The surface this nanobody covers is a short helix, the loops on either side of it and the end of the chain, all on a target annotated as ferredoxin-NAD+ reductase from Pseudomonadota. Nothing here is measured: every structure and every outcome is a prediction.

Target: MTDSDRPPLVRIEPLGASFDAPDSLTLLEAAAFAHVSLPRSCRNGTCRSCLCRIVSGSVRYTIEWPGLSREEKADGYTLPCVAVATSDLVLDVPDAALIG

Starting nanobody: QVKLEESGGGLVQAGRSLRLSCAASEHLSEDYVMGWFRQAPGKERESVAVIELAGGPTSYADSVKGRFTISRDNAKKTLYLQMNSLKPEDTAVYYCAAADFSPLGPVSWGQGTQVTVSS

Modelled complex:
Amino acid sequence: MTDSDRPPLVRIEPLGASFDAPDSLTLLEAAAFAHVSLPRSCRNGTCRSCLCRIVSGSVRYTIEWPGLSREEKADGYTLPCVAVATSDLVLDVPDAALIG
Amino acid sequence: QVKLEESGGGLVQAGRSLRLSCAASEHLSEDYVMGWFRQAPGKERESVAVIELAGGPTSYADSVKGRFTISRDNAKKTLYLQMNSLKPEDTAVYYCAAADFSPLGPVSWGQGTQVTVSS
């Protein structure tokens, strides 16, 4: 058993879905390939339509200047369209849905 | 429902290059995300490269960064994966996948194309 090869696991609440989020995918992309719809519009981190709260875990960003204030980052907010999981995550995304 | 057909796989020597193609049965809107995945014998399918058709960032697995490039040609409805400096560890069946984000529908998968890299 090699835990170093297992990607981070993301759980979406309140929906209850879980999916693997390897570092090659943003959270939005990982969700999509797992049939989980997350809110989005611009998908480049500027419009904040994908804003959600991290209940537990950590992320890094694919862009230098994500559209989050310093206070929002400190309060646990993230933008899944430009975030990559660095640990197992639980996200609060009330508008998430399972699709087919 | 969009259909995806991969081509371009084969047997190549390590250090050489291959270019995979994924033809879509219809024009895919900018609301799609497309990617290449691979599955080696005895391993789970893993993501290789992903591109958002709306012009979002491309992303790559660490194991292929700097060697593989994902791209698309909207006029030809085709997704490409340029694979340079191939290693035996790249041996796998490569799958093309597409997900429509508006609304998010079932993920479409191709049948796969075998890539075998000999030392």

Numbering runs sequentially along each chain and follows no antibody scheme. All swaps are in the binder. The starting design is the first running best, and it has no reliable placement on the target.

The first mutant is M34E+F101L, in CDR1 and CDR3, where neither old residue has a known contact. It is predicted to bind about as tightly as the running best. Adding an acid and trading a ring for a branched chain leave the placement uncertain, and neither swap is kept.

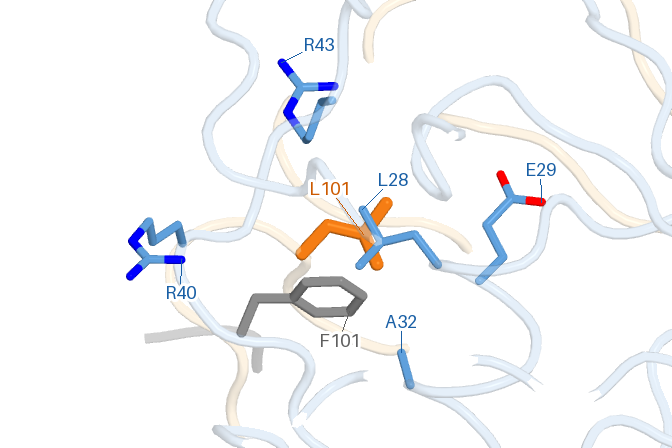
F101L near target Leu28, Glu29, Ala32, Arg40 and Arg43, with the old side chain gray, the new one orange and the target blue. These views use one predicted model apiece and draw its polar contacts as dashes; the text goes by what most predictions agree on, which may be fewer bonds.

G35S+F101I changes CDR1 Gly35 and the same CDR3 phenylalanine, again with no contacts to go on. With both present, the predicted hold on the target stays about the same. The binder still finds no settled position, so the start remains the running best.

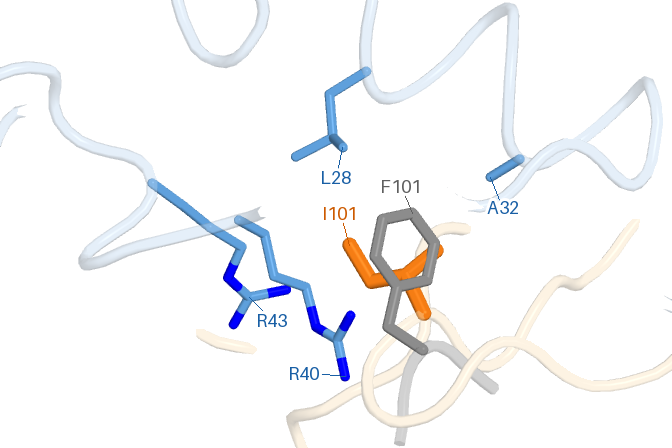
F101I with target Leu28, Ala32, Arg40 and Arg43.

E30D+F101L shortens an acid in CDR1, whose partners are unknown, alongside the leucine swap. In the model, the pair neither helps nor hurts binding appreciably. Asp30 brushes target Arg43 and the Leu101 backbone hydrogen-bonds to target Arg40, but these contacts bring no clear gain, and the pair is dropped.

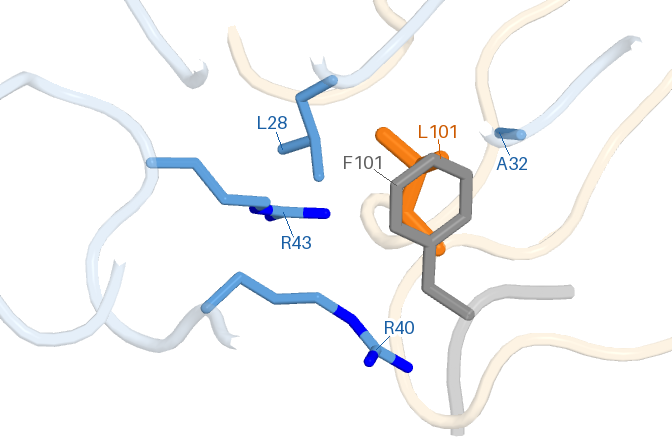
F101L with target Leu28, Ala32, Arg40 and Arg43.

E52R+F101L reverses a charge in CDR2, where Glu52 has no assignable partner, and repeats the leucine swap. Owing to the pair, the modelled complex strengthens, and this becomes the running best. Arg52 forms a salt bridge with target Glu29 and a hydrogen bond to the backbone of target Ser24, while Leu101 grazes target Glu29, Ala32 and Ser41. Since F101L brings no gain in its earlier pairings, the likelier cause is a positive charge replacing a negative one opposite Glu29, though neither swap is isolated.

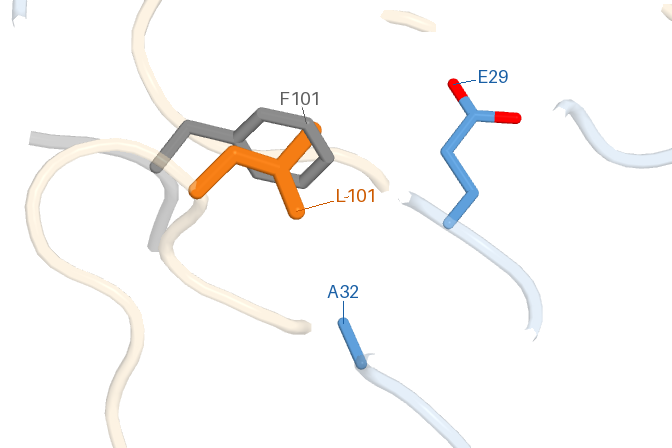
F101L with target Glu29 and Ala32, the earlier binder superimposed on the mutant's pose.

V50W+R52N alters CDR2, where Val50 rests against target Leu25 and Arg52 holds target Glu29 and Ser24. This mutant is predicted to bind far less tightly than the running best. It has no dependable placement. Asparagine lacks arginine's charge and reach, and tryptophan may crowd Leu25; either could be responsible.

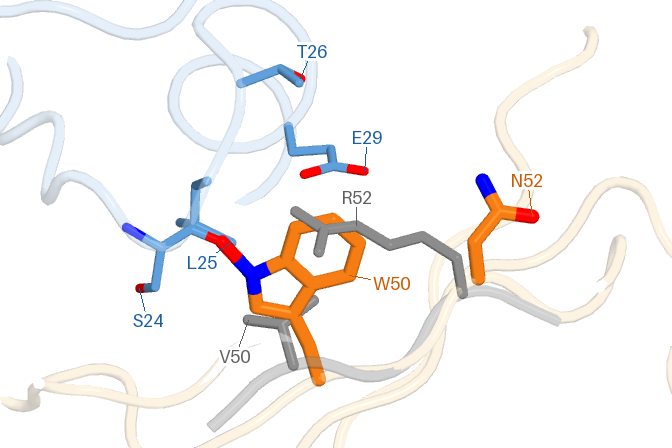
V50W+R52N with target Ser24, Leu25, Thr26 and Glu29.

L104G removes a CDR3 side chain that lies against target Ala32, Ser37 and Ile99. With glycine there, the binder's hold is predicted to tighten, and the swap joins the running best. The Gly104 backbone hydrogen-bonds to target Ser37. Shedding the side chain probably lets the loop come close enough for that bond, a trade that seems worth the lost hydrophobic contact.

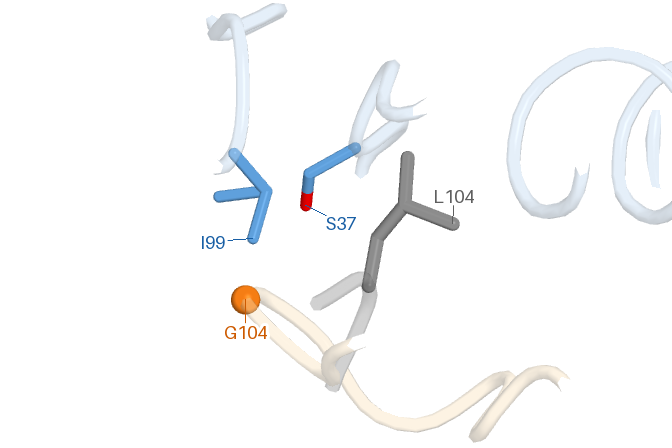
L104G with target Ser37 and Ile99, the earlier binder overlaid on the mutant's pose.

A99R+P106R puts arginines into CDR3, where Ala99 sits against target Ala32 and Phe33 and Pro106 skims target Ile99. The pair is computed to hurt binding badly. No clear binding position survives. A long, charged chain seems ill suited to the snug, nonpolar spot at 99, although this mutant cannot separate the swaps.

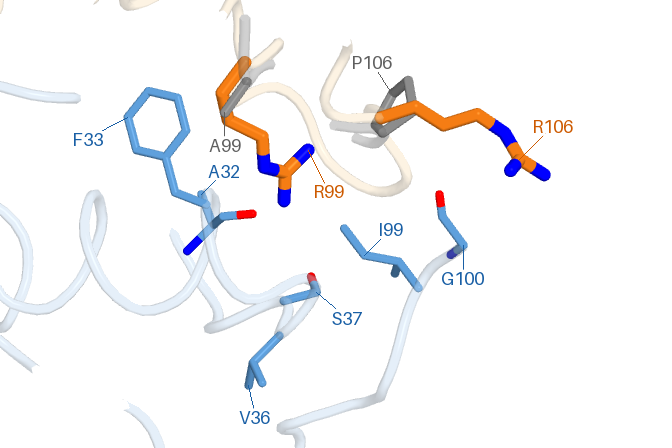
A99R+P106R with target Ala32, Phe33, Val36, Ser37, Ile99 and Gly100.

R52S+G105A changes the arginine bonded to target Glu29 and Ser24, and a CDR3 glycine in faint contact with target Ile99. The modelled complex weakens sharply as a result. Its placement becomes uncertain. Serine cannot make the salt bridge, and even a methyl group at 105 may restrict a turn that glycine allows.

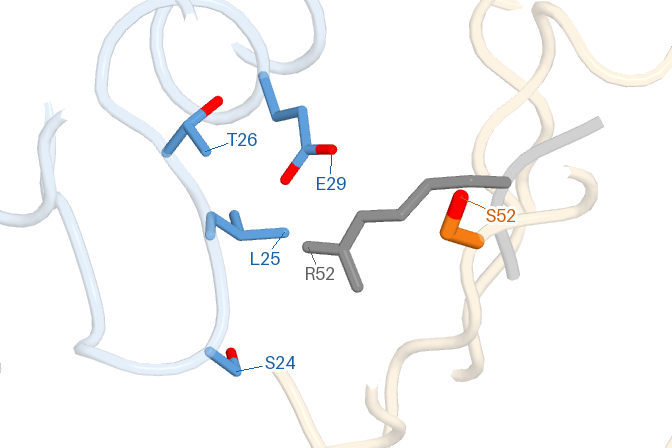
R52S with target Ser24, Leu25, Thr26 and Glu29.

In S59L+L101F, the outgoing CDR2 serine touches target Ser24 and hydrogen-bonds to its backbone. The outgoing leucine by now lies against target Glu29 and Arg43, its backbone bonded to target Arg40. The mutant is expected to bind much less tightly than the running best. The binder shifts, with Leu59 meeting target Ser24, Leu25, Thr26 and Thr62, and Phe101 meeting target Leu28, Glu29 and Ala32. Both hydrogen bonds disappear, and the added nonpolar bulk apparently cannot replace them.

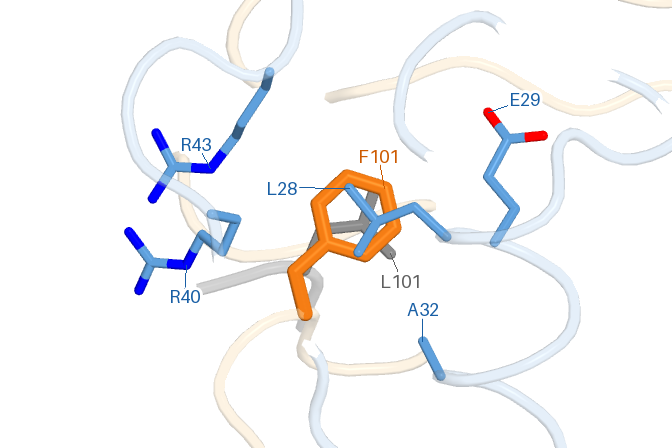
L101F with target Leu28, Glu29, Ala32, Arg40 and Arg43.

M34E+G104L replaces a methionine at the edge of target Phe33 and the glycine bonded to target Ser37. With these swaps, the predicted hold loosens. Glu34 still only grazes Phe33. Leu104 regains target Ala32, Ser37 and Ile99, but the backbone bond goes, binder Leu101 leaves target Glu29, and binder Asp62 nears the like-charged target Asp23. This agrees with the isolated benefit of glycine at 104, though Glu34 may contribute.

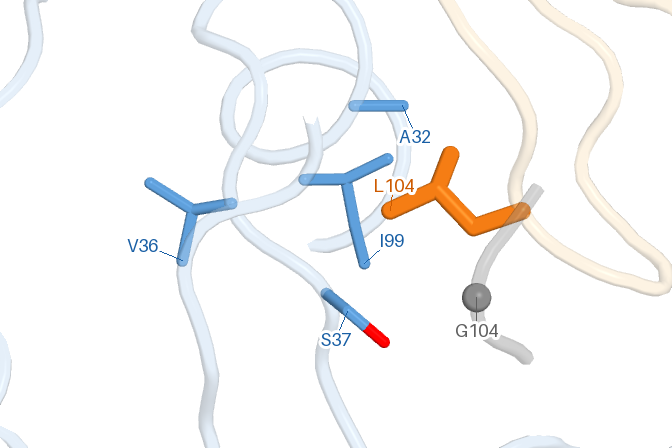
G104L with target Ala32, Val36, Ser37 and Ile99.

R52T+G105F again changes the partner of target Glu29 and Ser24, along with the glycine beside target Ile99. In the calculation, the pair hurts binding severely. The binder cannot be placed with any certainty. Threonine is short and neutral like serine, and a ring at 105 may also obstruct the loop.

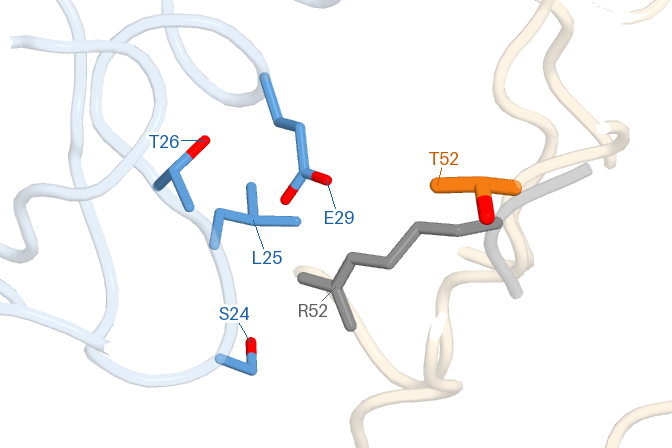
R52T with target Ser24, Leu25, Thr26 and Glu29.

A99Y+G105S enlarges the alanine against target Ala32 and Phe33 and the glycine near target Ile99. Owing to these swaps, the predicted complex weakens greatly. Tyr99 keeps alanine's partners, while Ser105 makes no lasting contact. Binder Leu101 loses target Glu29, and binder Val107 moves from target His35 to Ala32, suggesting that the extra bulk unseats CDR3.

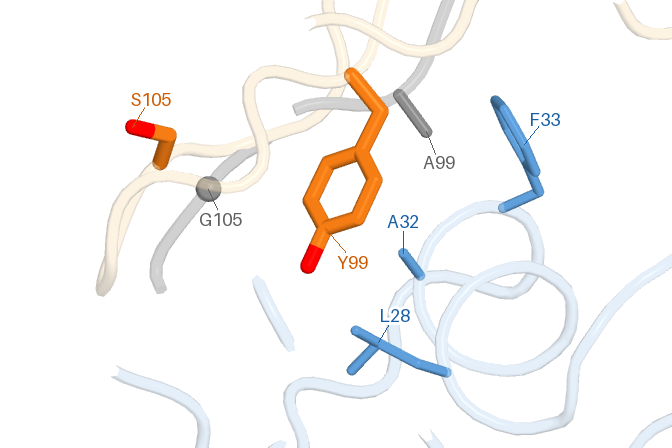
A99Y+G105S with target Leu28, Ala32 and Phe33.

E30W+L101W replaces a glutamate lightly touching target Arg43 and the leucine that meets target Glu29, Arg40 and Arg43. This mutant is expected to bind far more weakly than the running best. Trp30 finds no stable partner. Trp101 keeps the backbone bond and spreads over target Leu28, Glu29, Ala32, Arg40 and Arg43, but binder Ala99 loses target Ala32. The ring may prop the neighboring loop off the helix, though Trp30 could share the blame.

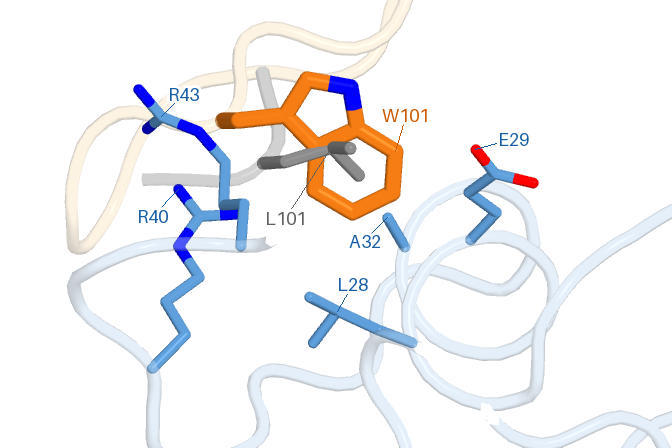
L101W with target Leu28, Glu29, Ala32, Arg40 and Arg43.

P103Y+P106R exchanges CDR3 prolines, the first against target Arg40 and the second just reaching target Ile99. With both swaps, the hold is predicted to tighten, and this becomes the running best. Tyr103 lies along target Ser37, Leu38, Pro39 and Asp95 and hydrogen-bonds to the Asp95 backbone, while Arg106 rests on Ile99. Binder Ala54 gains target Arg43, although binder Asp62 approaches target Asp23. Tyrosine's flat ring and hydroxyl plausibly suit this stretch, but the credit belongs to the pair. That Arg106 is accepted here points to A99R as the trouble in A99R+P106R.

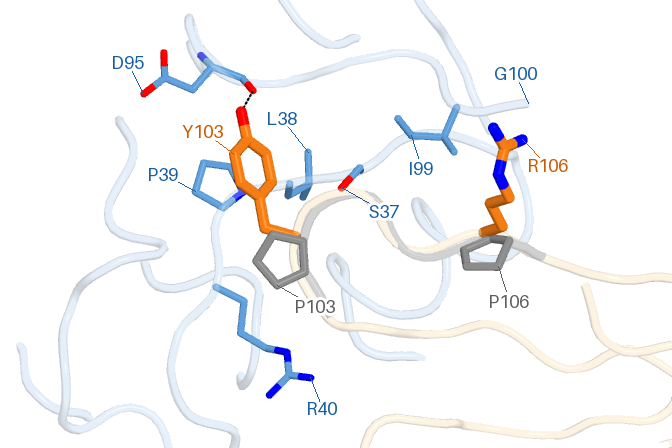
P103Y+P106R with target Ser37, Leu38, Pro39, Arg40, Asp95, Ile99 and Gly100.

V33W enlarges a CDR1 valine seated against target Glu29 and Phe33. On its own, the swap is computed to do major harm to binding. The binder loses its defined position, most likely because tryptophan cannot fit where valine meets the helix.

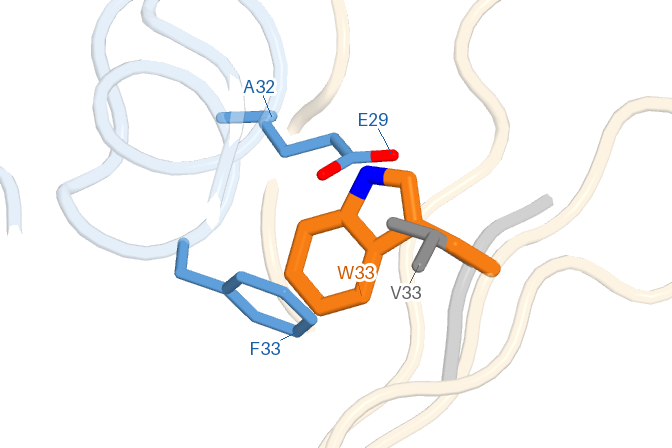
V33W with target Glu29, Ala32 and Phe33, the mutant superimposed on the earlier design's pose.

D31I replaces a CDR1 aspartate that forms salt bridges with target Arg40 and Arg43. The modelled complex stays about as strong as before, and the running best is unchanged. Ile31 leans on Arg43, the salt bridges vanish, binder Ala54 leaves Arg43, and binder Tyr103 no longer rests against target Asp95. The contacts do not explain why this costs so little; perhaps the salt bridges are too exposed to water to add much.

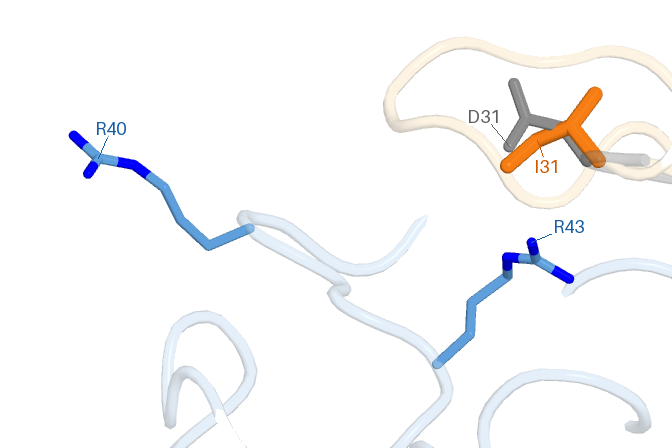
D31I with target Arg40 and Arg43.

G105M adds a side chain where glycine skirts target Ser37 and Ile99. Taken alone, this mutant is predicted to bind less tightly than the running best. Met105 reaches target Ala32, Ser37, Arg40 and Ile99, and the backbone of binder Ser102 bonds to Arg40. However, binder Asp31 loses its salt bridge to Arg40, binder Ala54 leaves target Arg43, and binder Ala99 leaves Ala32. Methionine seems to win its contacts by displacing better ones.

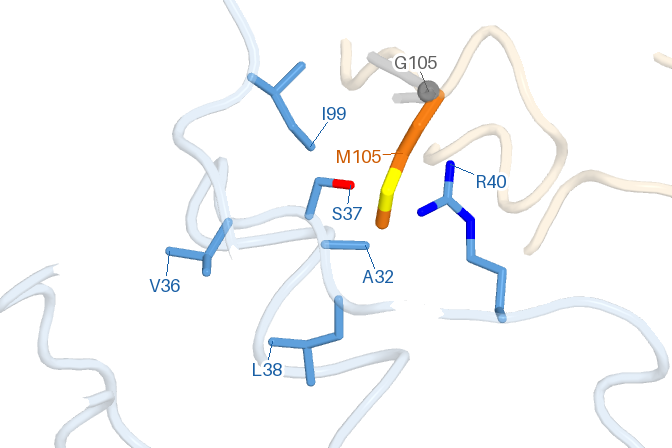
G105M with target Ala32, Val36, Ser37, Leu38, Arg40 and Ile99.

R52I+R106T removes the arginine bonded to target Glu29 and Ser24 and the one resting on target Ile99. The predicted hold loosens drastically. No trustworthy placement remains. Isoleucine can supply neither polar bond at 52, which fits the other replacements there, although each comes with a second swap.

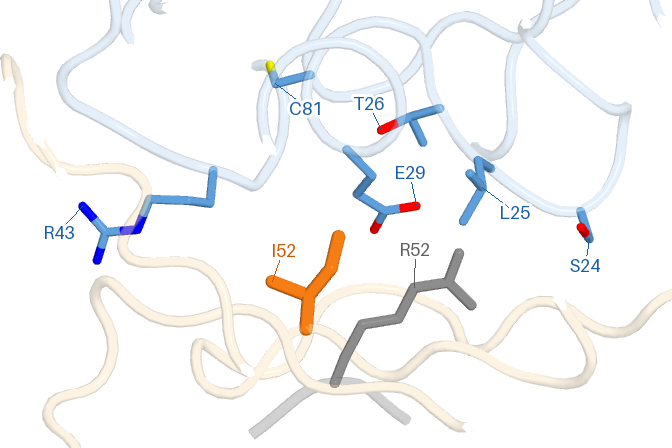
R52I with target Ser24, Leu25, Thr26, Glu29, Arg43 and Cys81.

The best design overall carries E52R+F101L+P103Y+L104G+P106R. It is predicted to bind far better than the start, with moderate confidence in its interface.

Final nanobody: QVKLEESGGGLVQAGRSLRLSCAASEHLSEDYVMGWFRQAPGKERESVAVIRLAGGPTSYADSVKGRFTISRDNAKKTLYLQMNSLKPEDTAVYYCAAADLSYGGRVSWGQGTQVTVSS

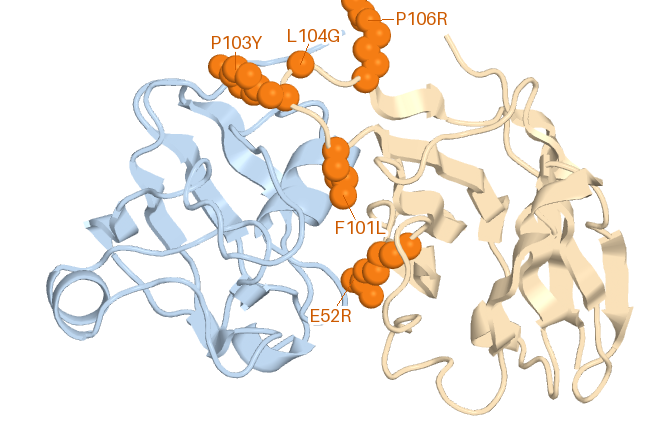
The whole final complex, with the target pale blue, the binder pale orange and side chains that differ from the start as orange spheres.

On this target, the predictions favor a long, positive side chain at binder position 52, able to reach both target Glu29 and the Ser24 backbone, with binder Ser59 also bonding to that backbone. Target Ala32 and Phe33 form a nonpolar center that appears to want compact partners at binder Val33 and Ala99. Binder Phe37, Ala97, Val107 and Trp109 also gather around Phe33, though they go untested.

In CDR3, the predictions favor leucine at 101, its backbone bonded to target Arg40, and glycines at 104 and 105, the first bonded to target Ser37. Tyrosine at 103, stretching toward target Asp95, is favored together with arginine at 106 against target Ile99. Binder position 31 accepts either aspartate or isoleucine. Binder Glu44 and Asp62 remain near target Asp20 and Asp23, possible repulsions that no swap probes.

The predictions argue against neutral replacements for Arg52, any side chain at 105, and extra bulk at 33, 99 or 104. Larger residues at 50, 59 and 101 are also suspect, though that evidence comes from paired swaps. A side chain that touches more of the target is often predicted to bind worse when it displaces its neighbors or costs a backbone hydrogen bond.